# Fitting a nanobody to the loops of a CHRD domain

The site on this CHRD domain-containing protein poses a mixed chemical problem. Histidines on its strands lie beside loops rich in prolines, small residues and hydroxyl groups, with a few charges among them. A binder has to cover the nonpolar surfaces without stranding the polar groups next to them.

Here a nanobody is mutated in steps, each judged against the parent sequence, meaning the best design so far. All structures and binding changes come from computation, not experiment.

Target sequence: MNVKKSLRTHNLLLAVLMLLGTVFMTSCEKDDIDLGDLLKDDNSWKGVQLKGANEVPAVDSDGYGLLNAHYNSKTKMLKYDFVWTLGNPSDTTVAMHFHGPATPTMSAGVKRPVTGFAANSSGGSHSGAVGPLSDDEEKQLLNGLWYFNIHSKTHPSGELRGNLLKK

Starting nanobody: EVQLVESGGGLVQAGGSLRLSCAASGSISNFLSMGWYRQAPGKQRVVVASITRGGLPNYSNSVKGRFTISRDNAKNTVYLQMNSLKPEDTAVYYCWLKDEGFVLYWGQGTQVTVSS

Computed backbone of the complex, before any changes:
């Protein structure tokens, strides 16, 4: 255990404490930053794998993606960024959505379409935000009942899925 | 509510063929995708094949070249032609369909048993 310090435990707590000890230049003044929001890993999803094996029913695809997301409980906005590659380079990305409510073994309807993704039809990167979420949508999201997926011409019901699981 | 009824299962010797049918209560021209999965005893469900609203098929690697999925819109039916059957194809085969609202429906399943 002398290679690298664990960033997970050390940096999260110390970064929050150091941030509280410095001038905070965001929309908050004095002590109006919510420490609970900064320390809540429940509001962030990092490195969510987008895979065909996560679809329901499962899709046999060589495609993949990685999604990061963060939910701001004050603005009710879900921010995201991701990269993706469809399994067939001749395929076309036709839609991207957040869906719910669903466990990892269920399929559900669209909660938010994702628009404006890049012209590269078989892969790329994209970022944005959806919301504001209703109280019910927030409850679903924070209880791990939302997923993100990418639809292709060959898999219009979904090709690559990542679940926003509760920690 | 959509209902799916599978038929055509049975016992067949290795190397033989079966044709499964899945009749849907709604028009299959209104669905995004339909397909088949299978579940062997004590194992997880495994995808077999799917077909899009426009007729584009997809197959798992384990069945590619041996199985053919097709649809008949007039009969609201999806078919799975299974050729060159192997003992590892023994399973309950379930028809599934995903509608335009991404609601997933499953049939009750039909048993396929391939004897060696």
């Amino acid at each position: 255990m002398n290679v690298k310090k664990s960033l997970r435990t050390h940096n999260l707590l110390l970064a929050v404490l150091m941030l509280l000890g410095t001038v905070f230049m965001t929309s908050c003044e004095k002590d109006d930053i919510d420490l609970g929001d900064l320390l809540k890993d429940d509001n962030s999803w990092k490195g969510v794998q987008l895979k065909g094996a996560n679809e329901v029913p499962a899709v046999d695809s060589d495609g993949y993606g990685l999604l990061n997301a963060h939910y701001n409980s004050k603005t009710k906005m879900l921010k995201y960024d991701f990269v993706w590659t469809l399994g067939n380079p001749s395929d076309t990305t036709v839609a991207m959505h957040f869906h719910g409510p669903a466990t990892p073994t269920m399929s559900a309807g669209v909660k938010r379409p994702v628009t404006g993704f890049a012209a590269n039809s078989s892969g790329g990167s994209h970022s944005g935000a959806v919301g504001p979420l209703s109280d019910d949508e927030e409850k679903q999201l924070l209880n791990g009942l939302w997923y993100f997926n990418i639809h292709s011409k060959t898999h219009p019901s979904g090709e690559l899925r990542g679940n926003l699981l509760k920690k | 509510e959509v209902q799916l009824v599978e038929s055509g299962g049975g016992l067949v010797q290795a190397g033989g063929s079966l044709r499964l049918s899945c009749a849907a209560s709604g028009s299959i021209s209104n669905f995004l995708s339909m397909g088949w999965y299978r579940q062997a005893p004590g194992k997880q469900r495994v995808v077999v094949a799917s077909i899009t609203r426009g007729g584009l098929p997809n197959y798992s690697n384990s069945v590619k070249g041996r199985f053919t999925i097709s649809r008949d819109n007039a009969k609201n039916t999806v078919y799975l032609q299974m050729n060159s059957l192997k003992p590892e194809d023994t399973a309950v085969y379930y028809c599934w369909l995903k509608d335009e609202g991404f609601v997933l429906y499953w049939g009750q399943g039909t048993q396929v048993t391939v004897s060696s």

Numbering is sequential along each chain, not an antibody scheme, and every mutation is in the binder.

## Step 1: Asn58Thr, Lys98Leu and Phe102Asn

Set against the parent sequence, the Asn58Thr/Lys98Leu/Phe102Asn variant is predicted to be a far weaker binder. In the parent, Asn58 in CDR2 hydrogen-bonds to the backbone of target Thr154. In CDR3, Lys98 forms a salt bridge with target Glu55, while Phe102 lies against target His99, Gly109, Val110, His151 and Ser157.

The variant has no reliable modelled placement. Losing the charge or the ring could account for that, but their effects cannot be separated. The starting design stays.

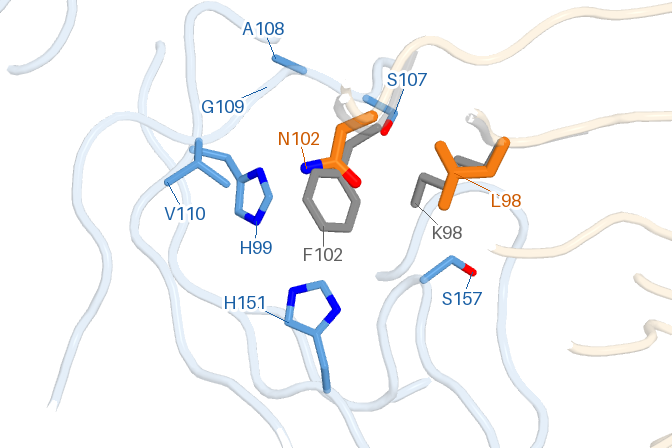
Phe102Asn and Lys98Leu overlaid on the parent's pose, with old side chains gray, new ones orange and target residues, including His99, His151 and Ser157, blue. In every panel, a dashed line is a polar contact in that particular model; some don't hold up in repeat predictions, and the text doesn't count them.

## Step 2: Asn58Ser and Phe102His

Relative to the parent sequence, Asn58Ser with Phe102His is expected to bind far worse. Serine shortens the side chain that reaches target Thr154, and histidine puts a smaller, more polar ring where phenylalanine covers target Val110 and the histidines. Poorer packing is plausible, though no dependable structure emerges to show it. Neither mutation is kept.

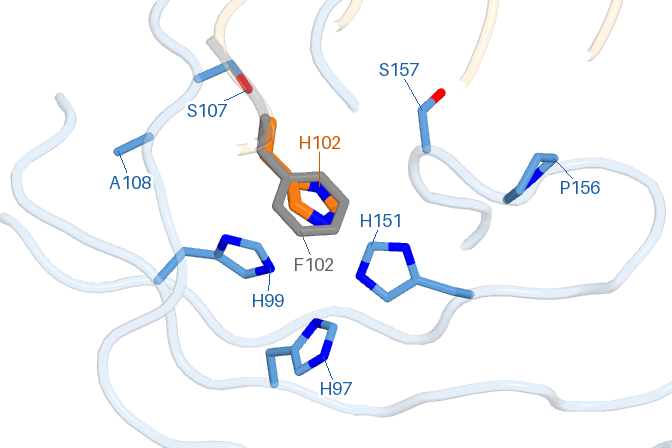
Phe102His superimposed on the parent's pose near target His97, His99 and His151.

## Step 3: Lys98Gln and Leu104Asn

The Lys98Gln/Leu104Asn variant is predicted to engage the target more strongly than the parent sequence does. Gln98 gives up lysine's salt bridge and its hydrogen bonds to target Val56 and Ser107, but still bonds to target Ser157. Nearby in CDR3, Leu104 rests against target Val56 and Pro57, whereas Asn104 hydrogen-bonds to the Val56 backbone and to Ser107.

Asparagine thus takes over partners that lysine releases, perhaps satisfying them without the cost of burying a charge. Binder Tyr37 also gains a bond to the backbone of target Ala58, as binder Val47 loses contact with that residue. Both mutations enter the parent sequence.

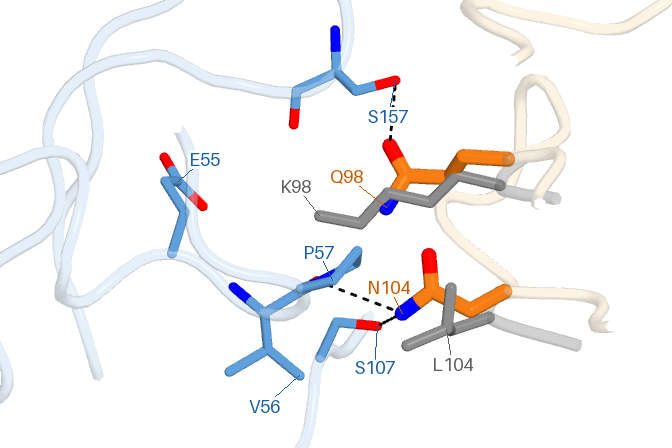
Lys98Gln and Leu104Asn beside target Glu55, Val56, Pro57, Ser107 and Ser157.

## Step 4: Phe102Tyr and Asn104Ala

For the Phe102Tyr/Asn104Ala variant, predicted binding deteriorates sharply. Tyrosine adds a hydroxyl to the ring facing the target histidines, and alanine removes the amide that bonds to target Val56 and Ser107. The missing amide is a reasonable suspect, but the variant cannot be placed with confidence, and the pair is dropped.

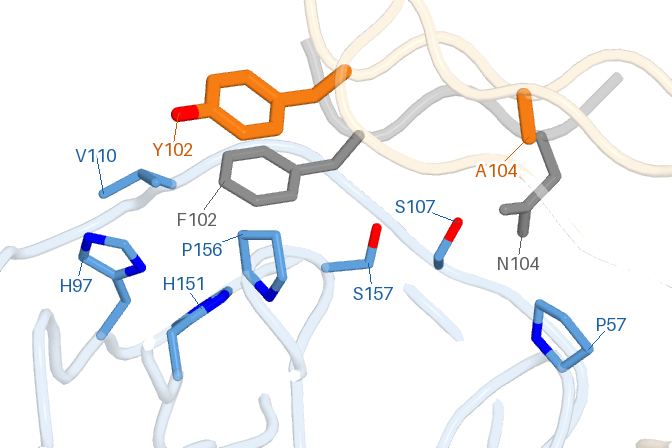
Phe102Tyr and Asn104Ala laid over the parent's pose, with target Ser107, Val110 and His151.

## Step 5: Gln98Lys and Asn104Gln

With Gln98Lys and Asn104Gln, the modelled complex weakens greatly. Lysine returns beside target Ser157, and the amide serving target Val56 and Ser107 grows by one methylene. Two longer side chains may crowd the same polar groups, although the geometry is too uncertain to confirm this. The parent sequence stands.

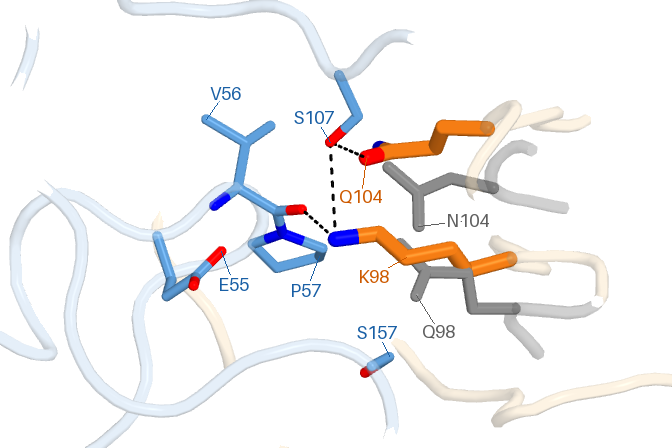
Gln98Lys and Asn104Gln near target Glu55, Val56, Ser107 and Ser157.

## Step 6: Asn58Val, Gln98Asn and Phe102Tyr

Taken together, Asn58Val, Gln98Asn and Phe102Tyr appear in the prediction to disfavor binding heavily. The nanobody moves to a different surface: Val58 meets a patch including target Tyr64 and Trp84, Tyr102 lies against target Gly116, His126 and Gly128, and Asn98 makes only glancing contact. These new contacts probably reflect a lost fit at the original site, and the variant is discarded.

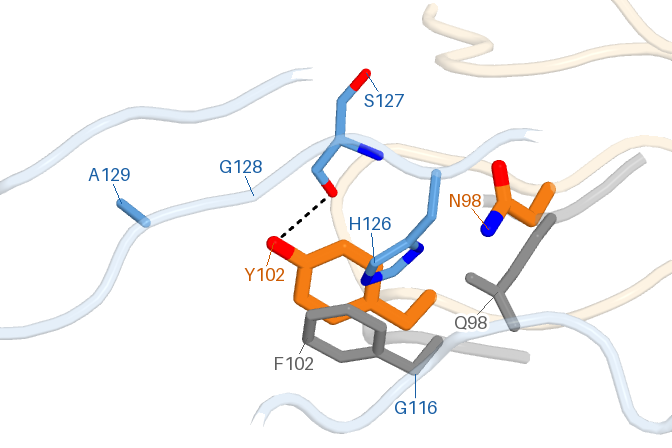
Phe102Tyr and Gln98Asn near target Gly116, His126 and Ser127, with the old binder overlaid on the new pose.

## Step 7: Trp96Leu and Gln98Asn

The Trp96Leu/Gln98Asn variant is computed to be a much weaker binder than the parent sequence. Trp96 in CDR3 spans target Pro57 and Ser157, and Gln98 bonds to that serine. Leucine lacks the broad aromatic face that suits proline, and asparagine has less reach than glutamine. Either could matter, as no convincing complex results. Both are left behind.

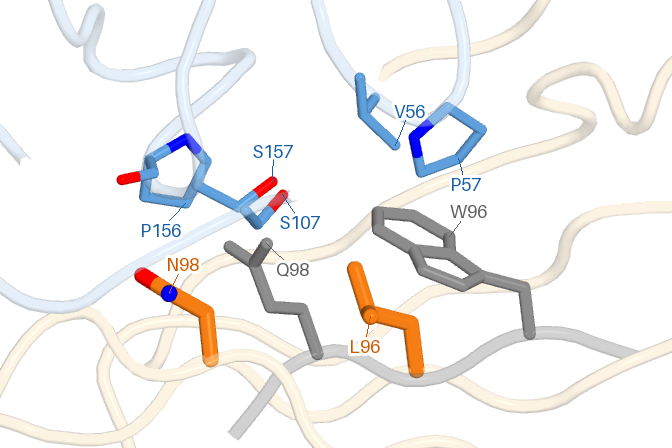
Gln98Asn and Trp96Leu with target Pro57, Ser107 and Ser157.

## Step 8: Leu56Ile and Phe102Ala

Compared with the parent sequence, Leu56Ile with Phe102Ala is predicted to bind far worse. Isoleucine reshapes a CDR2 side chain that touches target Lys153 and Thr154, while alanine strips away the ring covering target His99, Val110 and His151. The ring seems the larger loss, an inference from chemistry since the binding mode is unresolved. Nothing carries forward.

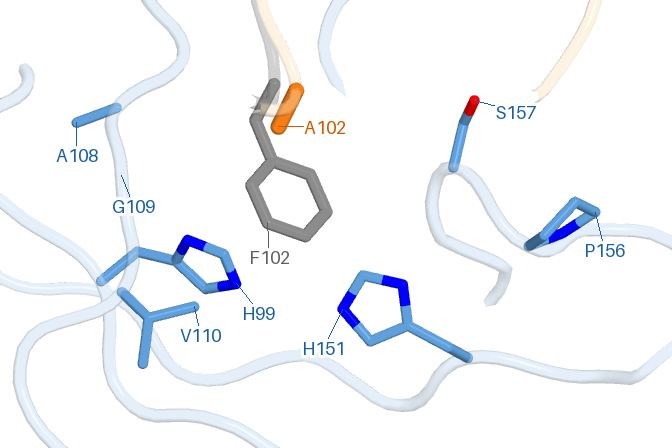
Phe102Ala placed on the parent's pose beside target His99, Val110 and His151.

## Step 9: Gln98Asn and Phe102Leu

The Gln98Asn/Phe102Leu variant is expected to engage the target much less strongly than the parent sequence. Leucine remains hydrophobic but cannot offer the target histidines a flat face, and the shorter amide may miss target Ser157. With no trustworthy structure, both explanations stay open. The parent is retained.

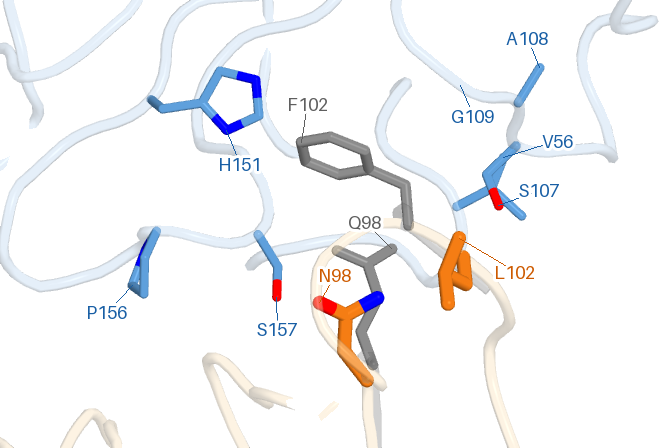
Phe102Leu and Gln98Asn overlaid on the parent's pose near target Ser107, His151 and Ser157.

## Step 10: Ser50Gly, Tyr59Phe and Trp96Ala

For Ser50Gly, Tyr59Phe and Trp96Ala, computed binding falls steeply. In the parent's CDR2, Ser50 only grazes target His155, and Tyr59 has no lasting target contact. That points toward the loss of tryptophan over target Pro57 and Ser157, though glycine could also loosen CDR2. The variant finds no well-defined position and is set aside.

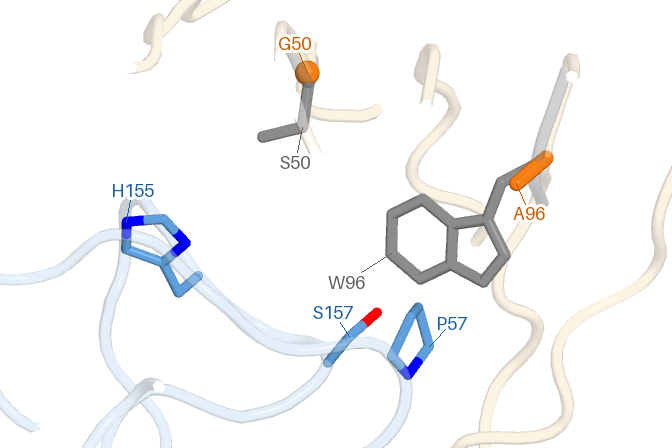
Trp96Ala and Ser50Gly mapped onto the parent's pose, with target Pro57, His155 and Ser157.

## Step 11: Leu32Gln, Trp96Phe and Phe102Leu

Owing to Leu32Gln, Trp96Phe and Phe102Leu, the complex is predicted to weaken severely. Leu32 in CDR1, which leans on target Pro156 and Ser157, turns polar, while the side chains over target Pro57 and Val110 both shrink. Nonpolar coverage presumably suffers, but there is no reliable complex to inspect. The parent sequence is unchanged.

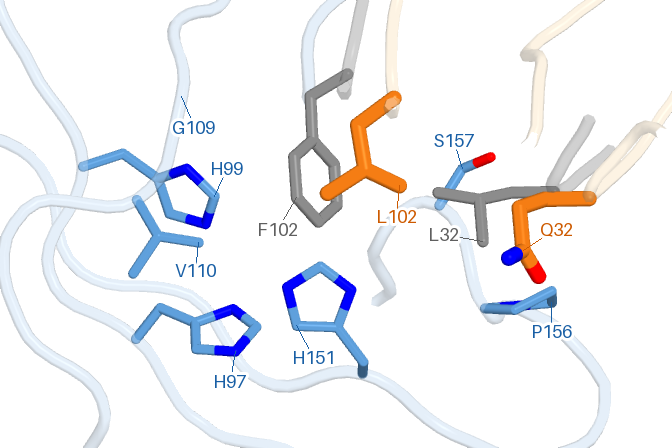
Phe102Leu and Leu32Gln superimposed on the parent's pose near target His99, His151, Pro156 and Ser157.

## Step 12: Glu100Thr and Phe102Tyr

As a pair, Glu100Thr and Phe102Tyr appear to favor binding in the model. Tyr102 preserves the packing against target His99, Val110 and His151 and the backbone bond to target Ser107, and it also touches target Gly109. Its hydroxyl has no evident bonding partner, and neither residue at CDR3 position 100 contacts the target steadily, so the contacts explain little of the gain.

Both mutations join the parent sequence. Since tyrosine fits here, its companion mutations probably drive the losses in steps 4 and 6.

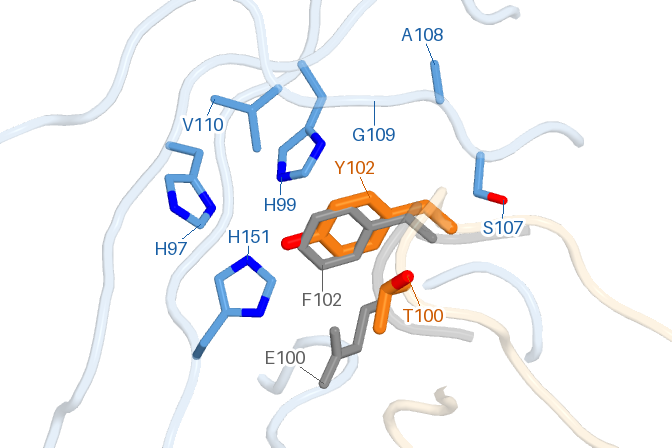
Phe102Tyr and Glu100Thr with target His99, Gly109, Val110 and His151.

## Step 13: Ser33Thr, Met34Ile and Asn58Ser

Set against the parent sequence, the Ser33Thr/Met34Ile/Asn58Ser variant is a stronger predicted binder. In CDR1, Thr33 keeps serine's hydrogen bond to target Ser157, and position 34 remains off the interface. Ser58 loses asparagine's bond to target Thr154 and merely brushes that loop. Binder Tyr102 also loses its backbone bond to target Ser107.

These contacts do not account for the improvement, though the β-branched residues might steady CDR1. All three mutations carry forward. Tolerance of Ser58 also makes Phe102His the likelier problem in step 2.

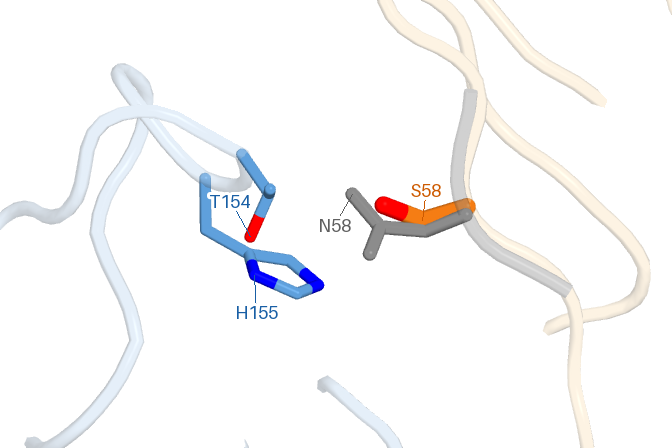
Asn58Ser beside target Thr154 and His155.

## Step 14: Leu32Pro, Thr33Tyr and Leu56Glu

Relative to the parent sequence, the Leu32Pro/Thr33Tyr/Leu56Glu variant is expected to bind far worse. Proline constrains the CDR1 backbone, and bulky tyrosine replaces the small residue bonded to target Ser157. Glutamate could in principle pair with target Lys153, which Leu56 touches, but no credible arrangement supports this. None is adopted.

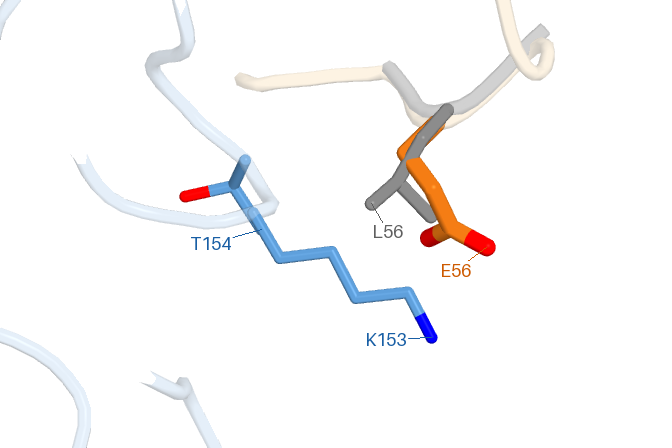
Leu56Glu laid onto the parent's pose next to target Lys153 and Thr154.

## Step 15: Tyr102Phe and Asn104Leu

The Tyr102Phe/Asn104Leu variant is modelled as engaging the target far less strongly than the parent sequence. Phe102 still covers the histidine patch and adds target Ala108 and Gly109. Leu104 presses against target Val56 and Ser107 but cannot make asparagine's hydrogen bond to that serine.

Elsewhere, binder Gln98 picks up a bond to target Ser107, and binder Val47 replaces Tyr37 in bonding to target Ala58. The rearrangement seems not to compensate, and both reversions are rejected.

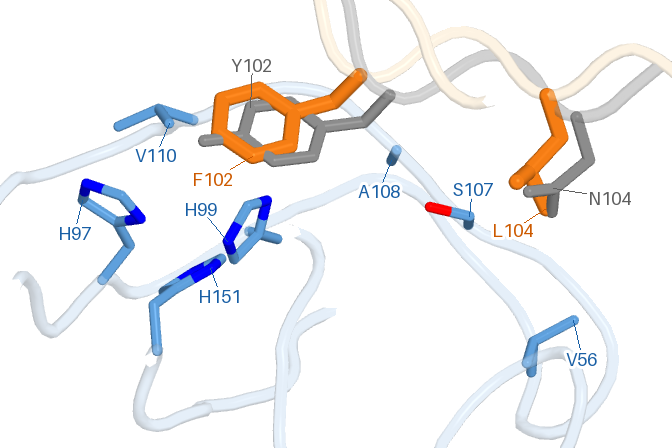
Tyr102Phe and Asn104Leu with target Val56, His99, Ser107 and His151.

## Step 16: Leu32Thr and Tyr102Phe

For the Leu32Thr/Tyr102Phe variant, predicted binding deteriorates greatly. Thr32 retains contact with target Ser157 and adds Pro156, while Phe102 keeps the ring's partners and adds target Gly109. The contacts leave the drop unexplained. Tyr102Phe is shared with step 15, suggesting that the hydroxyl matters, but it is never tested alone. The parent sequence stays.

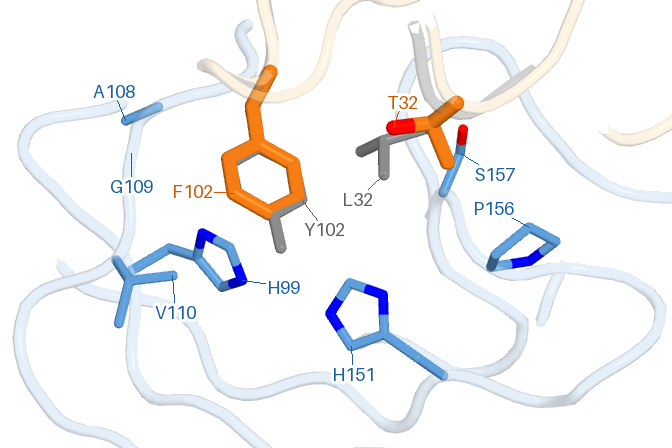
Tyr102Phe and Leu32Thr near target His99, His151, Pro156 and Ser157.

## The resulting design

The best design comes from step 13 and is predicted to bind far better than the start, with a confidently modelled interface. It carries Ser33Thr, Met34Ile, Asn58Ser, Lys98Gln, Glu100Thr, Phe102Tyr and Leu104Asn.

Final sequence: EVQLVESGGGLVQAGGSLRLSCAASGSISNFLTIGWYRQAPGKQRVVVASITRGGLPSYSNSVKGRFTISRDNAKNTVYLQMNSLKPEDTAVYYCWLQDTGYVNYWGQGTQVTVSS

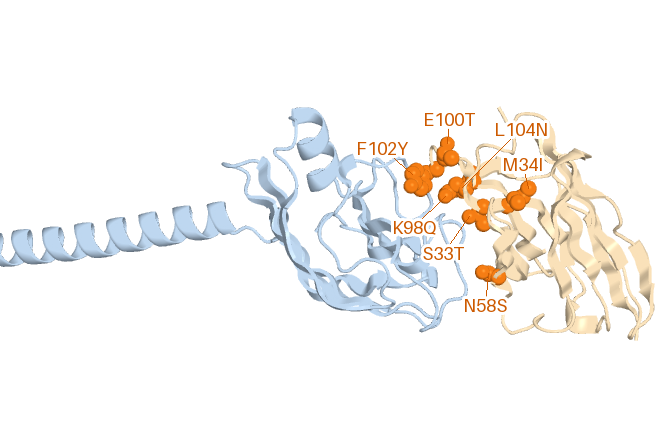
The final complex, with the target pale blue, the binder pale orange and side chains that differ from the start as orange spheres.

## What this target wants

Because mutations always come in groups here, individual preferences are inferences. The predictions favor a CDR3 that combines aromatic faces with neutral amides: Trp96 over target Pro57 and Ser157, Tyr102 against target His99, Val110 and His151, Gln98 bonded to target Ser157, and Asn104 bonded to target Ser107.

Around that core, the favored design holds Leu32 and Thr33 against target Ser157, with Thr52 and Leu56 along the same target loop. Its framework contributes Tyr37 and Trp106 at target Pro57, and Val47, Ser60 and Asn61 at target Asp60. Binder position 58 can do without its hydrogen bond.

The predictions disfavor combinations that shrink binder Trp96, put a nonaromatic residue or histidine at 102, change the amide's length at 98 or 104, remove the amide at 104, or replace Leu32. They prefer well-placed neutral hydrogen bonds beside broad rings, even at the price of a salt bridge.